# Fitting a nanobody to a bacterial aminotransferase

A surface that mixes hydrocarbon side chains, charged groups and exposed backbone poses a chemical problem. Covering its nonpolar parts releases water, but burying its polar parts is costly unless they find new partners. The site considered here, on a bacterial aminotransferase, has all of these features, spread across helices, strands and loops. All structures and outcomes described below are computed predictions, and none comes from an experiment.

The target, possibly a single domain of the enzyme: MLAAPQELLFGKGSALINDKRARTAQTPGGTGALRVAADFLAKNTPVKRVWVSNPSWPNHKSVFNSAGLEVREYNYYDAANHSLDFDALLASLSEAHAGDVVLFHGCCHNPTGIDPTLEQWQTLAQLSVEKGWLPLFDFAYQGFARGLEEDAEGLRAFVALHKELIVASSYSKNFGLYNERVGACTLVAADAETVDCALAR

The starting nanobody (VHH): QVQLQESGGGLVQAGGSLRLSCTTSGFKSSSYVASWFRQAPGEEREFVGRIFVVTGETRYADSVKGRFTISRDNAKNTFYLQMNSLKTEDTAVYYCAARIGILAEDYWGQGTQVTVSS

Residues are numbered sequentially along each chain, without an antibody numbering scheme. The binder's recognition loops are CDR1, CDR2 and CDR3. Each variant is built on the best design so far, called the incumbent, and compared with it.

## Around target Pro46

The first variant combines p.Ser31Tyr in CDR1 with p.Arg50Ile in CDR2, and is predicted to diminish binding greatly. In the incumbent, Ser31 has no stable target contact, while Arg50 rests against target Pro46. The variant cannot be placed reliably on the target. Losing the arginine's reach is a plausible cause, though the two edits are not separated.

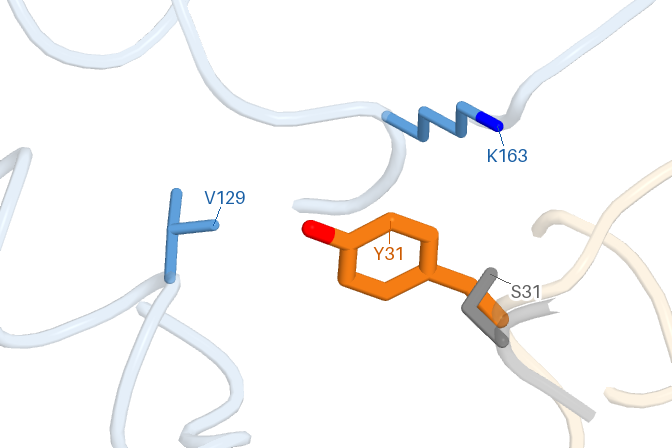
Edit p.Ser31Tyr overlaid on the incumbent's pose near target Val129 and Lys163, with the old side chain gray, the new one orange and target residues blue. In every panel, a dashed line is a polar contact in that particular model; the description keeps to bonds found in a majority of the models.

On its own, p.Arg50Phe is predicted to diminish binding severely, leaving no dependable pose. Aromatic rings often stack well on proline, yet phenylalanine does not substitute for arginine beside target Pro46. The position probably needs arginine's flexibility, length or charge, which would also fit the isoleucine result.

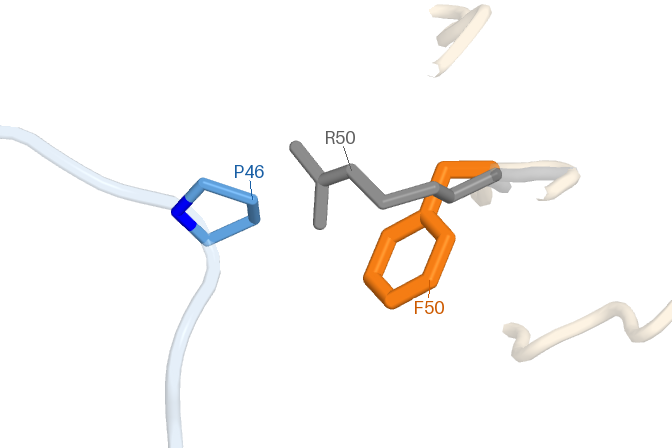
Edit p.Arg50Phe beside target Pro46.

Pairing p.Phe52Tyr in CDR2 with p.Arg99Ala in CDR3 is predicted to diminish binding sharply. The incumbent's Phe52 lies against target Ala98 and Gly99, and its Arg99 touches target Pro46 while hydrogen bonding to the backbone of Asn44. Tyrosine adds only a hydroxyl, whereas alanine removes most of a side chain. The latter seems the likelier cause, but there is no trustworthy pose to inspect.

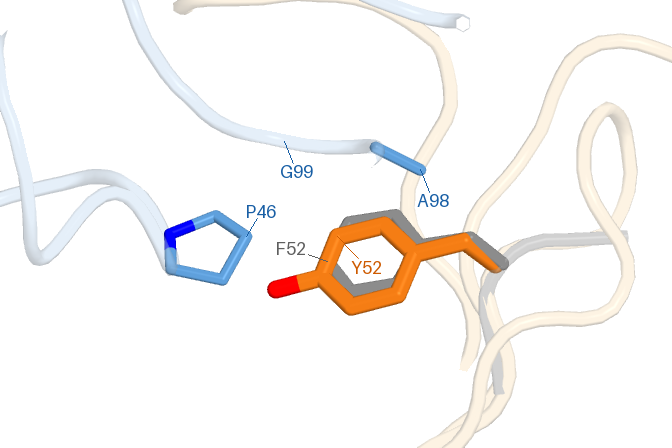
Edit p.Phe52Tyr overlaid on the incumbent's pose, with target Pro46, Ala98 and Gly99.

When p.Arg99Ala comes instead with p.Ala104Ser, also in CDR3, the pair is again predicted to diminish binding greatly. Binder Ala104 only grazes target Glu164 and Thr194, and the variant's contacts are unresolved. The shared edit strengthens the suspicion that Arg99 matters, without isolating it.

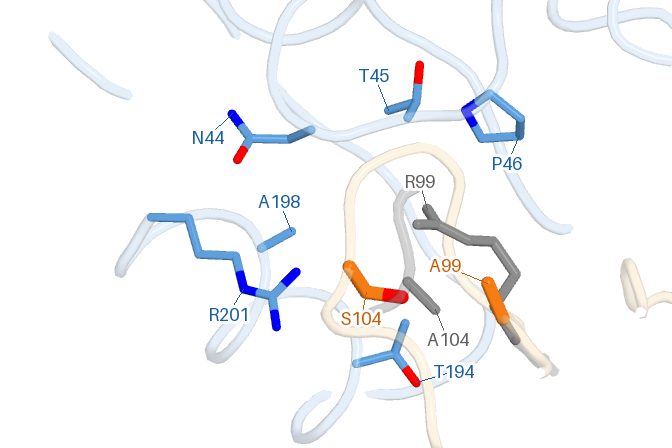
Edits p.Ala104Ser and p.Arg99Ala overlaid on the incumbent's pose, with target Asn44, Pro46, Thr194 and Arg201.

## Target His97 and the patch around Leu134

A variant carrying p.Glu57Leu in CDR2 and p.Gly101Arg in CDR3 is predicted to diminish binding by a wide margin. Binder Glu57 hydrogen bonds to target His97 and the backbone of Ala98, which a leucine side chain cannot do. Binder Gly101 brushes target Glu164, and an arginine there might crowd the loop despite its complementary charge. With no reliable pose, either explanation stays open.

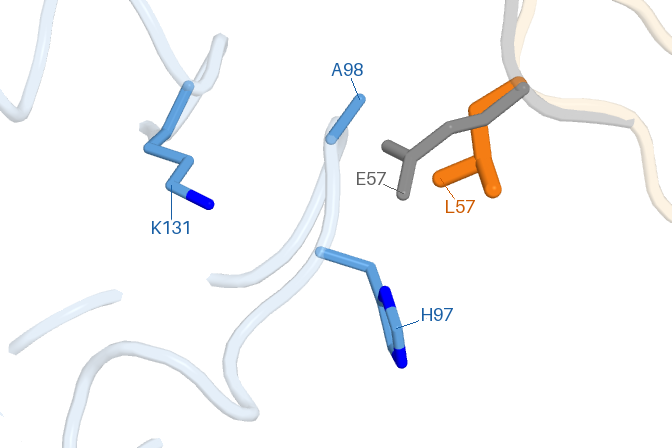
Edit p.Glu57Leu overlaid on the incumbent's pose, with target His97, Ala98 and Lys131.

Together, p.Val54Ile in CDR2 and p.Leu103Lys in CDR3 are predicted to diminish binding severely. Binder Val54 scarcely reaches target Val129 and Glu130, but Leu103 nestles among target Phe40, Leu134, Ile166 and Glu164, with a backbone hydrogen bond to the last. The variant's placement is uncertain. Burying a lysine charge in this largely nonpolar patch is the most likely penalty.

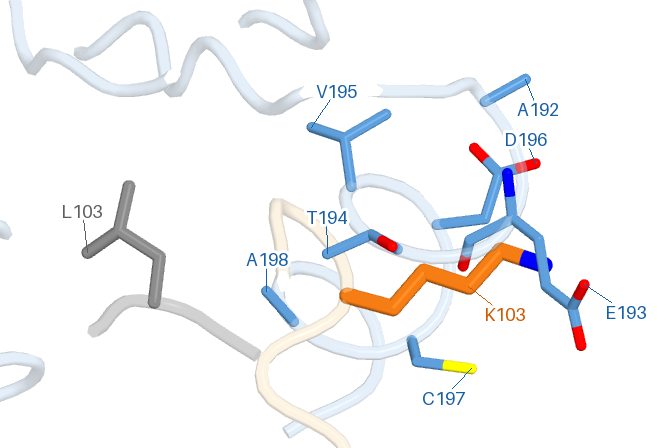
Edit p.Leu103Lys overlaid on the incumbent's pose, with target residues Ala192 through Ala198.

Combining p.Phe52Tyr with the CDR3 edit p.Ile102Lys is predicted to diminish binding greatly. Binder Ile102 contacts target Gly99 and Leu134, and its backbone hydrogen bonds to Glu164. No convincing pose emerges, but here too a charge replaces hydrocarbon near target Leu134, suggesting a similar cost. The starting design remains the incumbent.

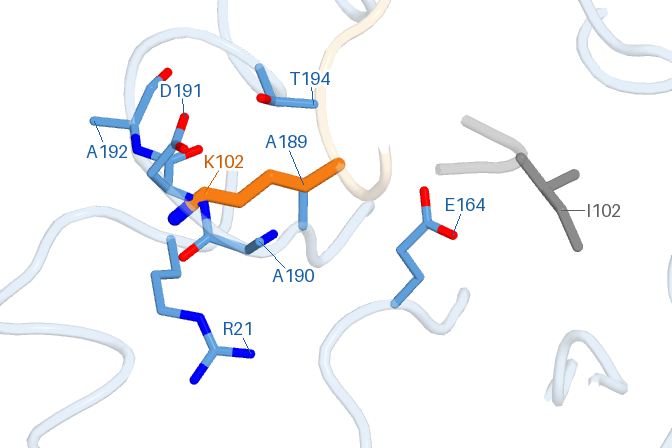
Edit p.Ile102Lys overlaid on the incumbent's pose, with target Arg21, Glu164, Asp191 and Thr194.

## The flanks of CDR2 and CDR3

With p.Glu105Pro in CDR3 as its partner, p.Phe52Tyr is part of a variant predicted to boost binding. Binder Tyr52 keeps the ring's contacts with target Ala98 and Gly99, and Pro105 lies against target Cys197 and Arg201 as the glutamate does. These unchanged contacts do not explain the gain. Proline may stiffen CDR3, though neither edit can take sole credit. Tyrosine is evidently tolerated, which points to its partners as the trouble in the earlier pairs. Both edits enter the incumbent.

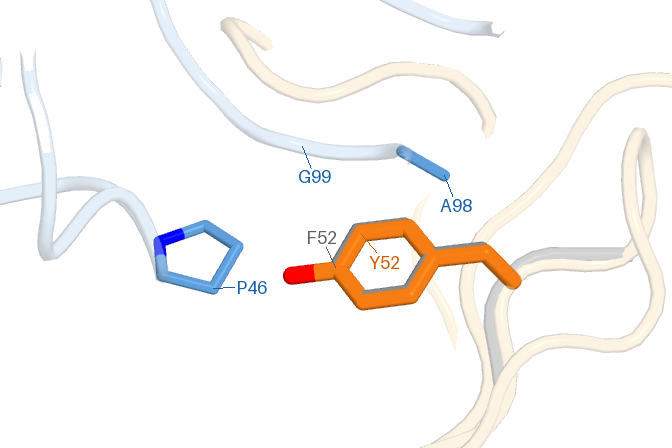
Edit p.Phe52Tyr with target Pro46, Ala98 and Gly99.

The edits p.Ala34Val in CDR1 and p.Val54Pro in CDR2 are predicted to diminish binding. Position 34 has no stable target contact in either form, and Pro54 gives up the valine's faint contacts with target Val129, Glu130 and Gly132. So little changes at the interface that the cost may lie within the binder, in its packing or loop shape. Neither edit is kept.

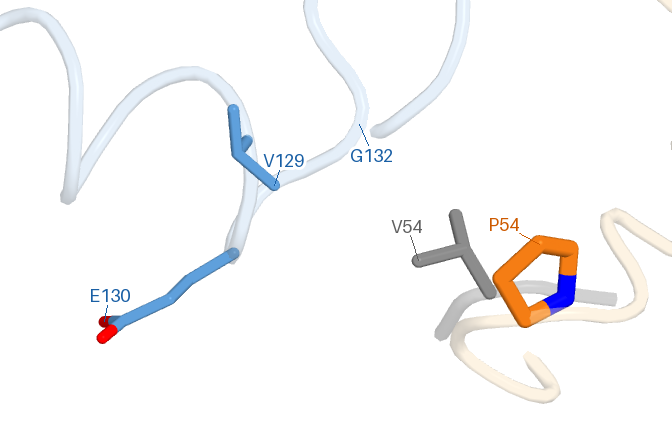
Edit p.Val54Pro with target Val129, Glu130 and Gly132.

Within CDR3, p.Arg99Phe plus p.Leu103Asn is predicted to diminish binding drastically. Replacing binder Arg99 removes a positive charge near target Arg201, but also the side chain that engages target Asn44 and Pro46. Asparagine, meanwhile, offers a polar amide where leucine meets the nonpolar patch. Either could account for the lack of a credible pose, and the incumbent stands.

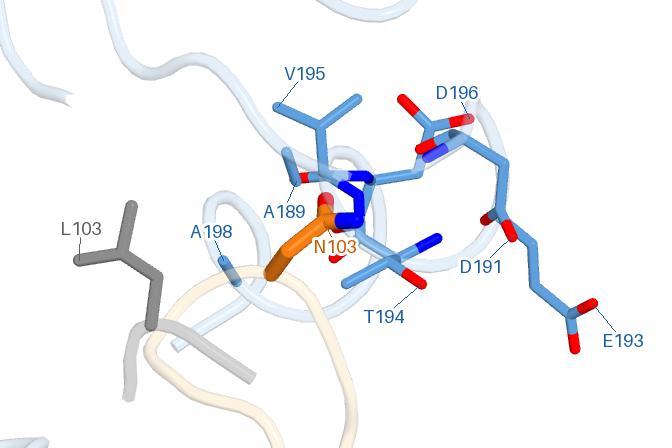
Edit p.Leu103Asn overlaid on the incumbent's pose, with target Ala189, Asp191, Thr194 and Ala198.

Introducing p.Val33Ser in CDR1 and p.Ala104Asn in CDR3 is predicted to boost binding. Position 33 makes no lasting target contact before or after. At position 104, the alanine's glancing contacts give way to a hydrogen bond from asparagine to the backbone of target Thr194. That bond is a reasonable explanation, although Ser33 could help indirectly. Both edits are carried forward.

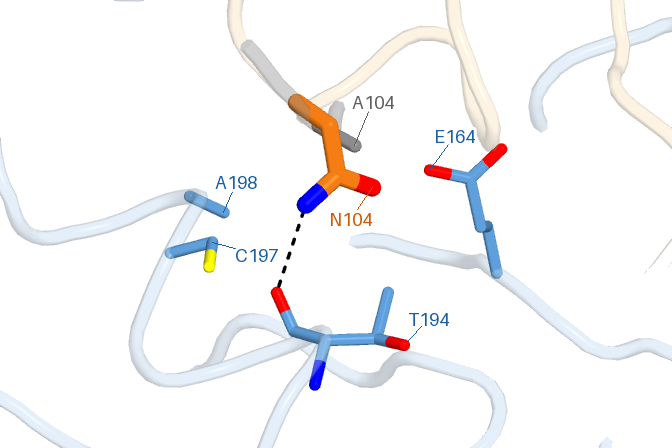
Edit p.Ala104Asn with target Glu164, Thr194, Cys197 and Ala198.

## CDR1 and the target loops around Gly99 and Glu164

The single CDR1 edit p.Ser31Ile is predicted to boost binding, and it joins the incumbent. Neither serine nor isoleucine holds a contact with the target. Elsewhere, binder Asn104 trades its hydrogen bond with the backbone of target Thr194 for one with the side chain, and binder Arg99 loses its bond to the backbone of target Asn44. The contacts leave the gain unexplained, but they suggest that any need for Arg99 does not rest on that bond.

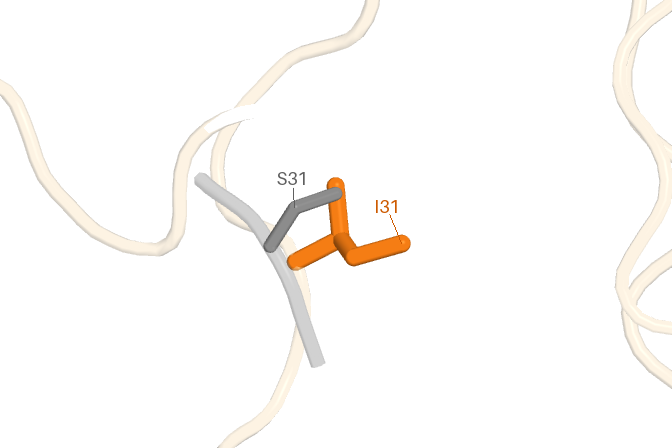
Edit p.Ser31Ile, with no target residue near enough to draw.

In CDR2, p.Tyr52Asp with p.Arg59Lys is predicted to diminish binding greatly. Binder Asp52 still touches target Ala98 but no longer covers Gly99. The incumbent's Arg59 hydrogen bonds to the backbone of target Ala98, despite the like charge of target Arg49 nearby, whereas Lys59 merely skims target Lys48. Binder Tyr32 also loses its packing against target Gly132, and binder Glu57 its bond to target His97. A new bond from Asn104 to the backbone of target Ala190 apparently cannot offset this wider loosening. The pair is dropped.

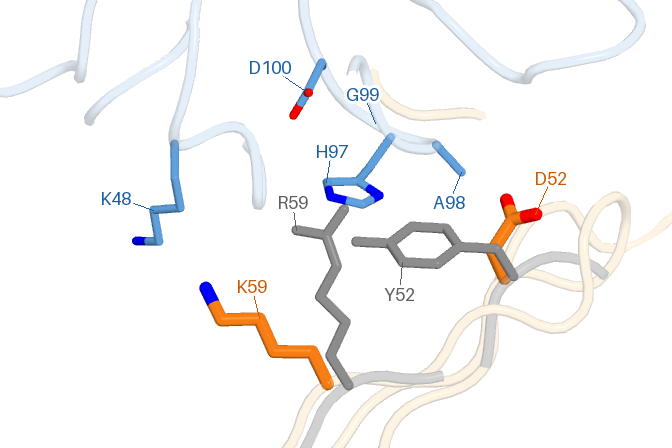
Edits p.Tyr52Asp and p.Arg59Lys with target Lys48, His97, Ala98, Gly99 and Asp100.

The CDR1 pair p.Ser30Gly and p.Tyr32Phe is predicted to leave binding about unchanged. Position 30 loses a marginal contact with target Lys163. Binder Phe32 still rests on target Gly132 but lacks the tyrosine's hydrogen bonds to the backbone of Gly99 and Gly132, and binder Ile102 loses touch with target Thr45. Those hydrogen bonds may gain little over bonds to water. The incumbent retains Ser30 and Tyr32.

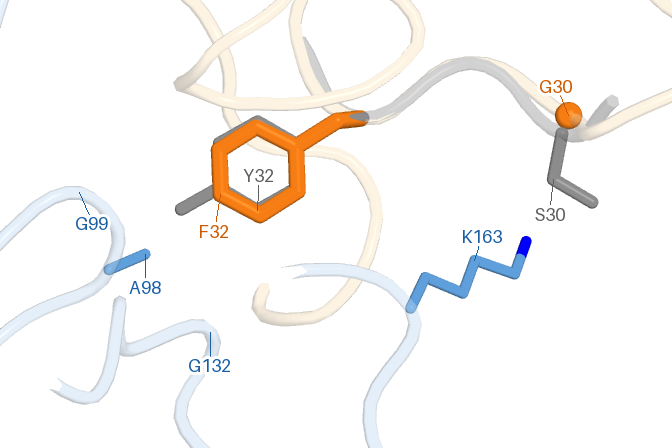
Edits p.Tyr32Phe and p.Ser30Gly with target Ala98, Gly99, Gly132 and Lys163.

Made alone, the CDR3 edit p.Gly101Tyr is predicted to diminish binding. Where glycine only brushes target Glu164, tyrosine spreads across Lys163, Glu164, Ala190 and Thr194. Binder Ile102 also gains packing against target Glu164, and Asn104 regains its bond to the Thr194 backbone. However, Ile102 leaves target Thr45 and Gly99, binder Leu103 leaves target Leu134, and binder Arg99 approaches the like charge of target Arg201. The added bulk seems to displace contacts worth more than those it creates, so Gly101 stays.

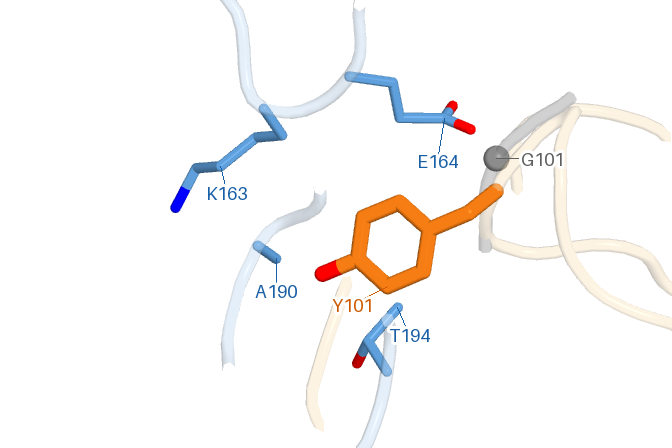
Edit p.Gly101Tyr with target Lys163, Glu164, Ala190 and Thr194.

## The whole interface

The best design carries p.Ser31Ile, p.Val33Ser, p.Phe52Tyr, p.Ala104Asn and p.Glu105Pro. Together they are predicted to boost binding greatly over the start, and the interface is modelled with confidence.

Its sequence: QVQLQESGGGLVQAGGSLRLSCTTSGFKSSIYSASWFRQAPGEEREFVGRIYVVTGETRYADSVKGRFTISRDNAKNTFYLQMNSLKTEDTAVYYCAARIGILNPDYWGQGTQVTVSS

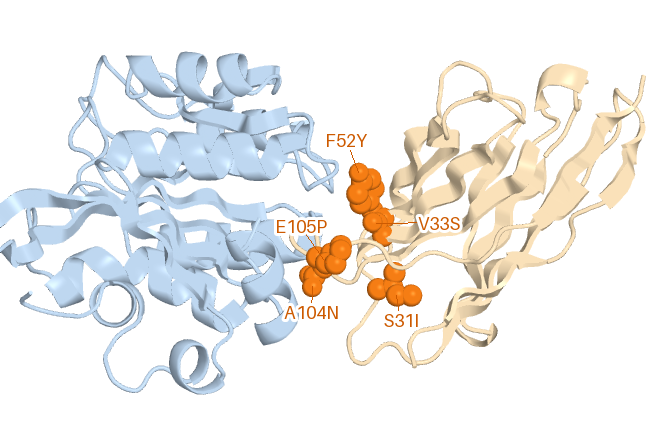
The final complex, with the target pale blue, the binder pale orange and side chains that differ from the start as orange spheres.

The predictions favor a binder whose CDR3 presents nonpolar side chains, Ile102 and Leu103, to the patch around target Leu134, while their backbone hydrogen bonds to target Glu164. They favor a small Gly101 before this pair, and Asn104 and Pro105 after it, both lying against target Thr194 in the final model. Binder Arg50, and probably Arg99, supply long, flexible side chains against target Pro46.

Along the target loop from His97 to Gly99, the favored arrangement is an aromatic ring at binder position 52, with hydrogen bonding side chains at 57 and 59. In CDR1, either tyrosine or phenylalanine appears to serve at 32, Ile31 helps without a direct contact, and Ser33 accompanies a gain.

The predictions argue against charged or polar residues at 102 and 103, bulk at 101, hydrophobic replacements for Arg50, Arg99 or Glu57, and aspartate at 52, and they cast doubt on Val34 and Pro54. Only the preferences at 31, 50 and 101 rest on single edits; the others are inferred from pairs.